The starting design is a 77-residue minibinder that lays two helices against a ParB/Sulfiredoxin domain-containing protein from Candidatus Saccharibacteria.

Starting design: QDILDDPDNQQIAYDAITLAQDAYKNPNDPDREAASDRLIEIYRLLMSNDPAKFEEGKKALPEVAKAYRARKRALAQ

Target: MKPKLKQEDYFFPFEWNEKAIWKIDAPVTDIELSQIEWLLDVDWFGTDEHPLTPNEVMANPELDPDHFKRIETADLSYPIDLGLNPRVNKLVPFDGLHRMCKAKLLGMEKIHCRMIPIEKAMRSDNTNGCSRLSAD

A model of the two together, with the target as the first chain:
């Protein structure tokens, strides 16, 4: 049995707000989905008592219908926002988890992304910020 | 081995950026941006993918952090 990855291991080490991240100027590029698909085995969805991974929700939409609807309606014309998380030395999204899921469901090889310097992210206006990945 | 694949080294970088945000958000510090910039400089050394720069940042962080914490305590009184 493969243990789920715990979301708290991947929180950025500072408070941030995804809408403030959107305002940071960064170029759009592409990333291979295979480089970031491991994130879909992190328990971002569900509840503390019943955590769910995006892969589990995509396999069984009735487990979390709200998140599955967000995956289905995600707009892939908007690049996802990624940062190098020094806590784990891995790229982790500030925004775009549902778009990553949709790209996987569509069998895409790459996804549009922006690489956000985390020193700019940590200075963003985060009045309602969160140190964890925010669902869209 | 990538230097930052070691969890102990990850923690050093984590500490630097956490303090940089703490410094930036201090409402009592009229020089909060400059204090944060010192810690970001250390953070950039730690993240440079250069062993010599990593060691430079690792050596600098305890002294800068100590000075920052003392300043923060003084400003809170």
């Amino acid at each position: 049995m493969k243990p789920k990855l715990k979301q708290e291991d991947y929180f950025f080490p500072f408070e941030w707000n995804e809408k403030a991240i959107w305002k940071i100027d960064a170029p759009v590029t592409d990333i291979e989905l295979s480089q970031i698909e491991w994130l879909l085995d992190v328990d971002w969805f569900g509840t503390d008592e019943h955590p769910l991974t995006p892969n589990e929700v995509m396999a069984n939409p009735e487990l979390d219908p709200d998140h599955f609807k967000r995956i289905e309606t995600a707009d892939l014309s908007y690049p996802i926002d990624l940062g190098l998380n020094p806590r784990v030395n891995k790229l982790v999204p500030f925004d775009g988890l549902h778009r990553m899921c949709k790209a996987k469901l569509l069998g895409m090889e790459k996804i549009h992304c922006r690489m956000i310097p985390i020193e700019k992210a940590m200075r963003s206006d985060n009045t309602n910020g969160c140190s964890r990945l925010s669902a869209d | 081995q990538d230097i930052l694949d070691d969890p102990d080294n990850q923690q050093i970088a984590y500490d630097a950026i956490t303090l940089a945000q703490d410094a930036y958000k201090n409402p009592n510090d009229p020089d909060r941006e400059a204090a944060s910039d010192r810690l970001i400089e250390i953070y950039r050394l730690l993240m440079s993918n250069d062993p010599a720069k990593f060691e430079e940042g690792k050596k600098a962080l305890p002294e800068v952090a100590k000075a920052y914490r003392a300043r923060k305590r003084a400003l809170a009184q």

The binder's first helix runs past target Arg87, Pro13 and Met122. Its second meets target Leu84, Pro86 and a helix bearing Ile118, Glu119, Met122 and Arg123. All structures and outcomes here are computed predictions, unconfirmed by experiment. Each trial makes substitutions in the best binder so far, called the template, which is replaced only when outranked.

Binder Ala20 touches target Met122, Gln21 hydrogen-bonds to the backbone of target Glu15 and Met122, and Tyr24 rests on target Arg123. What does Ala20→Glu/Gln21→Ser/Tyr24→Thr do?

Result: The design ranks worse, with no reliable placement on the target. Shortening two contacting side chains may contribute, as may putting a charge beside methionine.

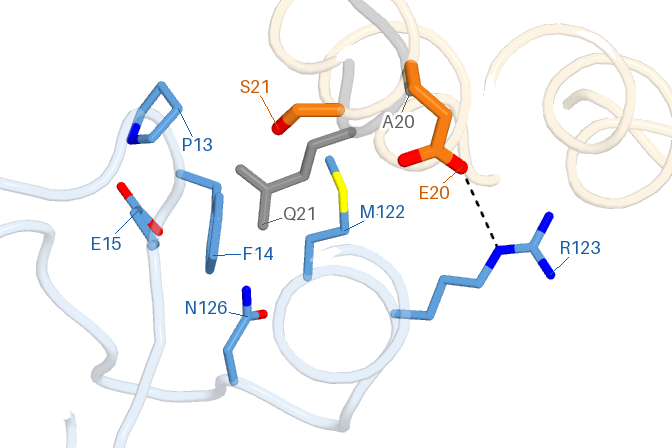
Gln21→Ser and Ala20→Glu, with old side chains gray, new ones orange, and target residues including Glu15 and Met122 blue. Dashes in these pictures mark polar contacts in a single prediction; a bond that most other predictions lack is treated as absent in the text.

What about Ile17→Ala/Ile40→Leu, where both isoleucines touch target Met122, the first also meeting target Pro13 and the second Glu119?

Result: Predicted binding is reduced, and the pose is uncertain. A smaller side chain and a differently branched one may together fit the nonpolar surface less well.

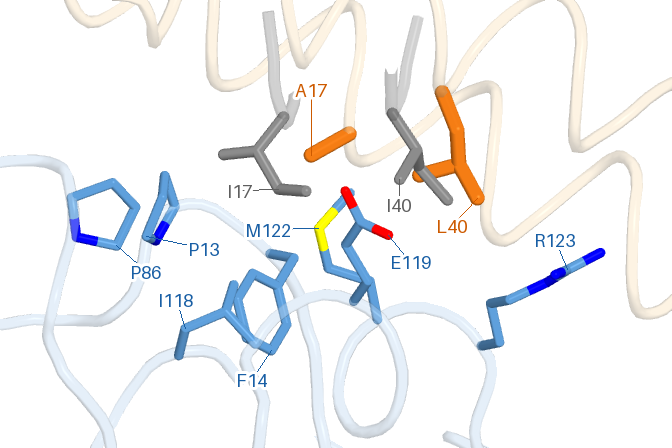
Ile17→Ala/Ile40→Leu near target Pro13, Glu119 and Met122.

Binder Tyr24 lies against target Arg123, and Lys25 hydrogen-bonds to target Asn126. How does Tyr24→Phe/Lys25→Met fare?

Result: Predicted binding is essentially unchanged, so the template stays. The hydroxyl and the charge may be dispensable, though the modelled placement is too doubtful to show why.

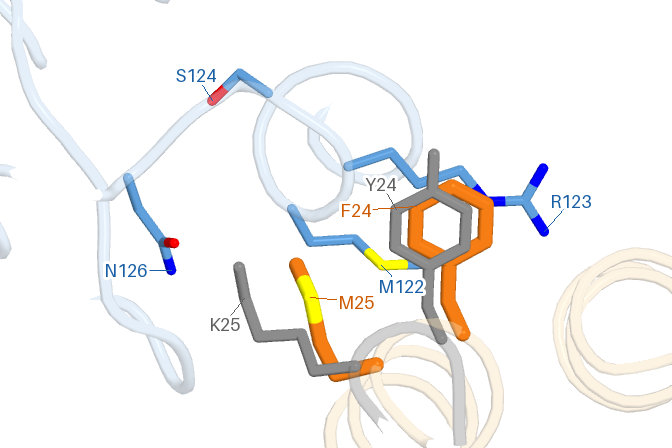
Tyr24→Phe/Lys25→Met near target Arg123 and Asn126.

Binder Ala20 and Ile40 share target Met122, and Ile40 also reaches target Glu119. What follows from Ala20→Ser/Ile40→Val?

Result: The pair is predicted to be harmless but is not kept. Ser20 still meets target Met122, Val40 retains only Glu119, and binder Ile17 gains target Ile118, perhaps balancing the loss.

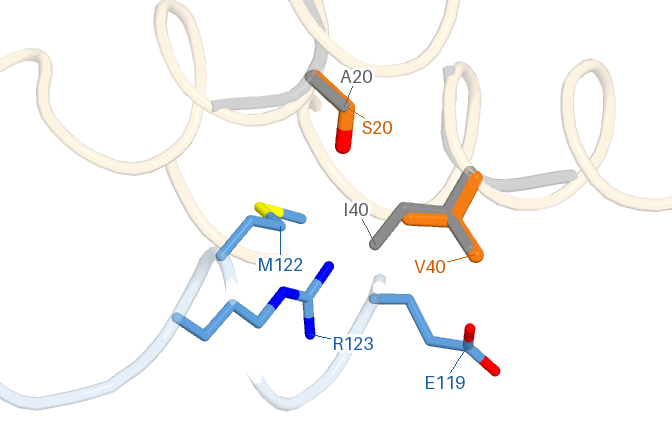
Ala20→Ser/Ile40→Val beside target Glu119 and Met122.

What happens when Tyr24→Arg alone replaces the ring resting on target Arg123?

Result: It scores below the template, without a dependable pose. Two neighbouring positive charges may be hard to accommodate in this particular template.

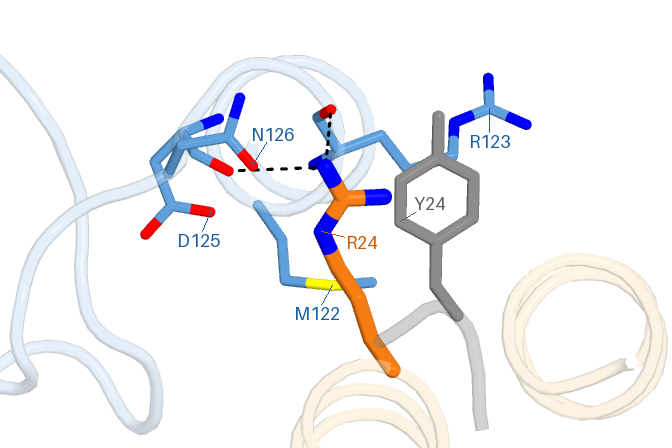
Tyr24→Arg beside target Met122 and Arg123.

Binder Asp37 forms a salt bridge with target Arg123, while Met47 covers target Leu84 and Pro86. Where does Asp37→Glu/Met47→Ile rank?

Result: It comes out behind in the prediction, and its contacts cannot be trusted. Both substitutions preserve chemical class, so reach or shape may matter at either site.

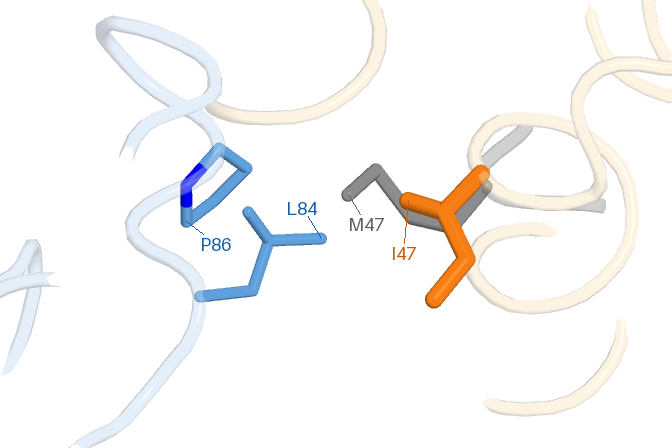
Met47→Ile beside target Leu84 and Pro86.

Binder Asp5 hydrogen-bonds to target Asn89, Ile40 touches target Glu119 and Met122, and Arg44 forms a salt bridge with that glutamate. What does Asp5→Thr/Ile40→Glu/Arg44→Lys do?

Result: The combination is predicted to be harmful, and no clear pose emerges. An acid at position 40 might repel target Glu119, but the trial does not isolate it.

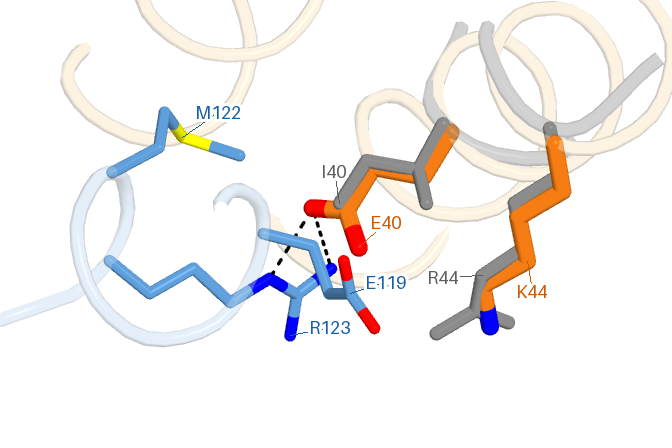
Ile40→Glu and Arg44→Lys near target Glu119 and Met122.

Binder Gln21 touches target Phe14 and bonds to the backbone of Glu15 and Met122, while Arg44 pairs with target Glu119. How does Gln21→Arg/Arg44→Glu compare?

Result: It ranks better and becomes the template. Arg21 hydrogen-bonds to the backbone of target Pro13 and lies along Phe14 and Met122. However, Glu44 now faces a like charge, binder Thr18 loses its bond to Pro13, and binder Ile17 leaves Met122. The contacts do not readily explain the gain.

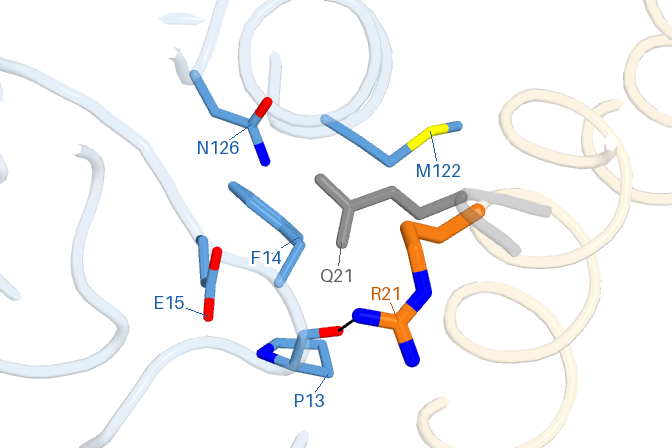
Gln21→Arg among target Pro13, Phe14 and Met122.

Arg21→His/Asp37→Val/Ile40→Arg replaces that new partner of target Pro13, the acid paired with target Arg123, and the isoleucine on target Glu119 and Met122. What would you expect?

Result: The design scores far below the template and cannot be placed with confidence. Removing the acid while adding a positive charge near target Arg123 is one plausible cause.

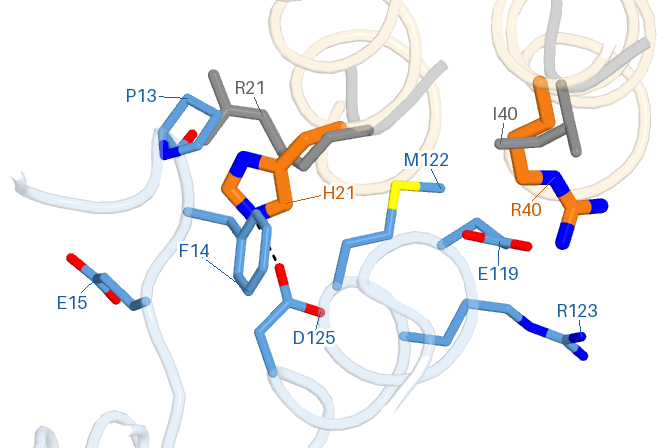
Arg21→His and Ile40→Arg near target Pro13, Met122 and Arg123.

Binder Ile17 now touches target Pro13, Ile118 and Glu119. What is the effect of Ile17→Val?

Result: Predicted binding is reduced. Val17 meets target Pro13 and Phe14 but no longer Ile118 or Glu119, and binder Asp5 loses its bond to target Asn89. Valine is probably too short to span the target's loop and helix.

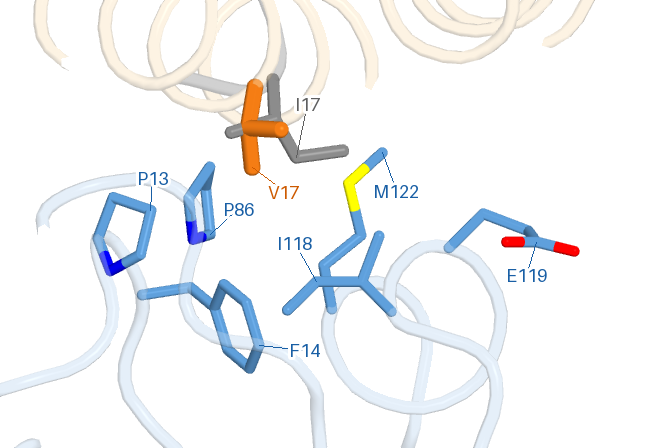
Ile17→Val among target Pro13, Phe14, Ile118 and Glu119.

Binder Leu4 rests on target Asn89, while Lys25 now only grazes target Met122, Ser124 and Asn126. What comes of Leu4→His/Lys25→Tyr?

Result: It ranks far worse, with the pose unresolved. Either the loss of leucine's packing or a bulky ring at the rim could be responsible.

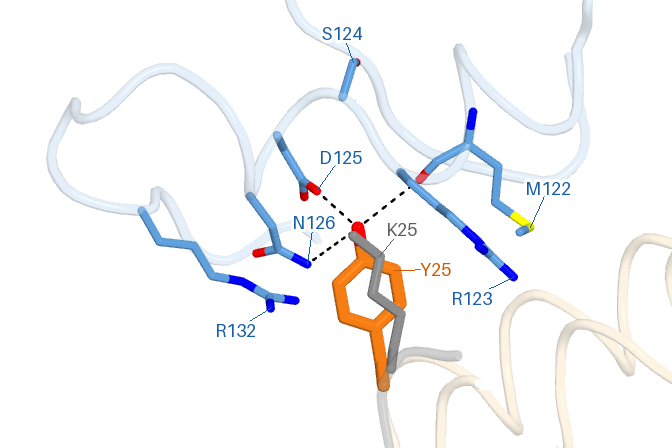
Lys25→Tyr near target Met122, Ser124 and Asn126.

Binder Gln10 lies against target Arg87 and Val88. How does Gln10→Leu fare?

Result: It scores about level with the template and is set aside. Leu10 keeps both contacts and adds target Asn89, while gains and losses elsewhere may cancel. The amide appears unnecessary for this packing.

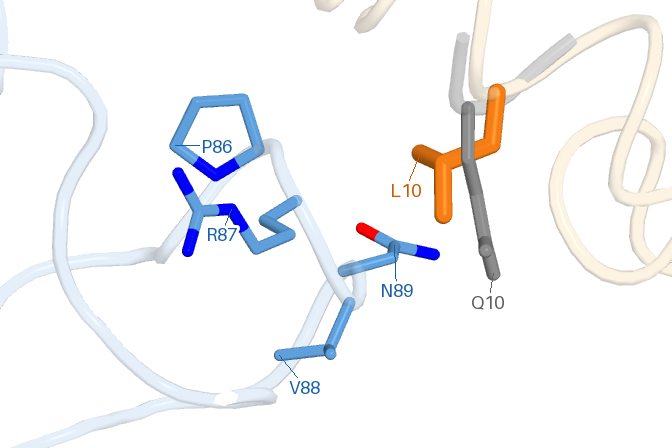
Gln10→Leu beside target Arg87, Val88 and Asn89.

Binder Arg21 bonds to the backbone of target Pro13 and contacts Phe14 and Met122. What does Arg21→Tyr bring?

Result: Predicted binding is improved, and Tyr21 joins the template. It lies against target Phe14, Glu15 and Met122 and hydrogen-bonds to the Glu15 backbone, while binder Ile17 and Ala20 regain Met122. A ring with a polar tip likely suits this mix of nonpolar side chains and exposed backbone.

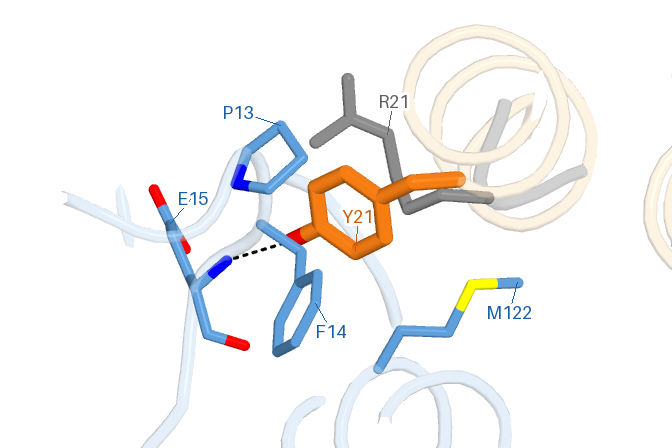
Arg21→Tyr among target Phe14, Glu15 and Met122.

Binder Gln10 now contacts target Arg87, Val88 and Asn89. What happens with Gln10→Glu?

Result: It comes out far behind in the prediction. Glu10 only skims that stretch, and binder Asp5 loses its bond to target Asn89. Since the shape is similar and leucine is tolerated, the cost of partly burying a charge is the likely problem, despite target Arg87 nearby.

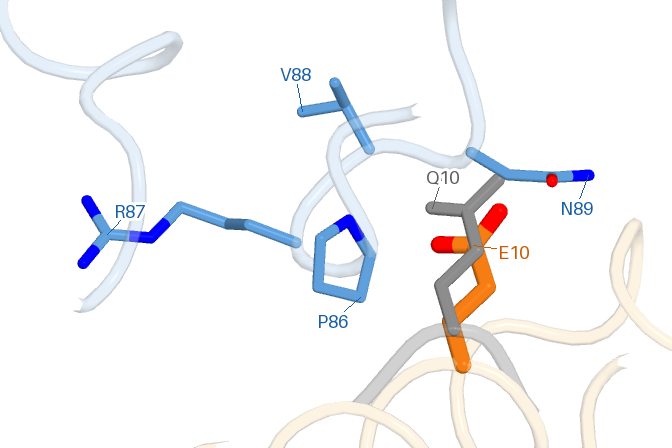
Gln10→Glu beside target Arg87, Val88 and Asn89.

Binder Ile40 still touches target Glu119 and Met122. What does Ile40→Val do by itself?

Result: It scores above the template and is carried forward. Val40 keeps Glu119 and gives up Met122, which does not explain the gain. The earlier, neutral trial with valine also included Ser20 and used a different template.

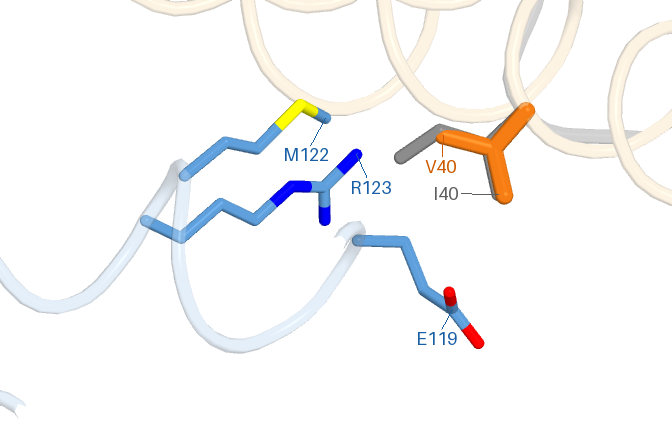
Ile40→Val beside target Glu119 and Met122.

Binder Asp8 has no consistent target contact, and Glu44 sits near the like charge of target Glu119. Where does Asp8→Glu/Glu44→Asn land?

Result: It ranks about the same, and the template stands. Asn44 hardly reaches Glu119, and the lack of benefit suggests that the repulsion costs little.

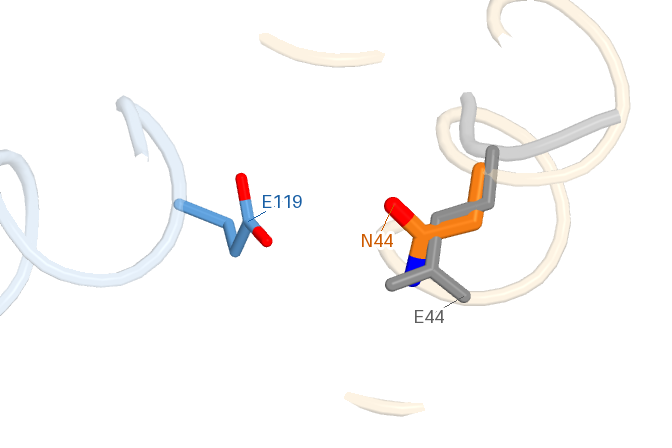
Glu44→Asn beside target Glu119.

Binder Thr18 touches target Pro13, Tyr24 rests on target Arg123, and Tyr43 meets target Pro86 and Ile118. What about Thr18→Ser/Tyr24→Arg/Tyr43→Phe?

Result: The set is predicted to be helpful and enters the template. Ser18 just brushes target Pro13, Arg24 lies along target Met122 and Arg123 and bonds to the latter's backbone, and Phe43 meets target Ile118 and Glu119. Binder Tyr21 also gains a hydrogen bond to target Asn126. No single substitution can take the credit, but Arg24 ranks worse alone in the starting design, so its effect may depend on its neighbours.

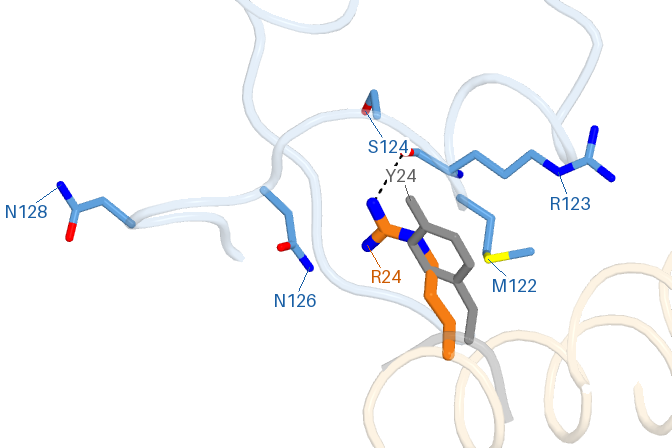
Tyr24→Arg near target Met122, Arg123 and Asn126.

With binder Ser18 in light contact with target Pro13, what does Ser18→Asn do?

Result: Predicted binding is greatly reduced, and there is no trustworthy pose. Perhaps a space that accepts serine or threonine cannot hold the longer amide.

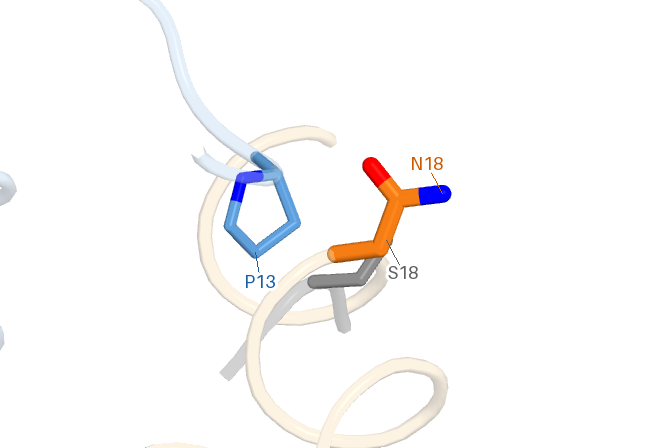
Ser18→Asn beside target Pro13.

The best design carries Thr18→Ser/Gln21→Tyr/Tyr24→Arg/Ile40→Val/Tyr43→Phe/Arg44→Glu. It ranks far better than the start, and its interface is predicted with confidence.

Final design: QDILDDPDNQQIAYDAISLAYDARKNPNDPDREAASDRLVEIFELLMSNDPAKFEEGKKALPEVAKAYRARKRALAQ

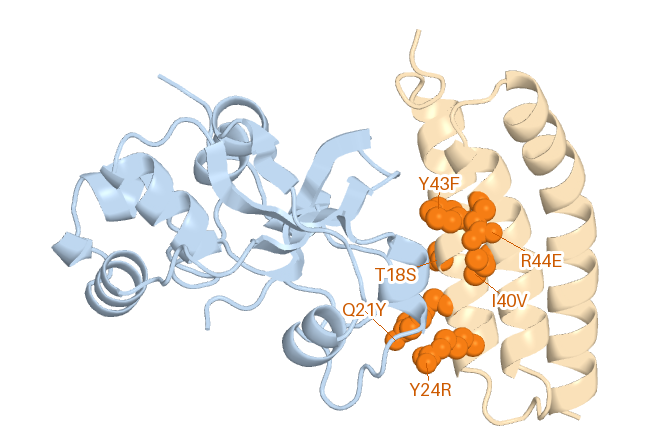
The final complex, with the target pale blue, the binder pale orange, and side chains that differ from the start as orange spheres.

What, then, does this target want? The predictions favor a core around target Phe14, Ile118 and Met122, served by tyrosine at binder position 21, which both packs and hydrogen-bonds, and by a nonpolar side chain with isoleucine's reach at 17. In that setting they favor a compact valine at 40, and Ser18, Arg24 and Phe43 as a group.

Around the core, the favored design keeps binder Asp37 paired with target Arg123, Met47 on target Leu84 and Pro86, and Leu4 and Asp5 at target Asn89, although these binder positions are tested only in combination. Binder position 10 does best uncharged, as glutamine or leucine, and a salt bridge from position 44 appears unnecessary. The predictions argue against glutamate at 10, a shorter side chain at 17, asparagine at 18 and, less certainly, a charge of either sign at 40.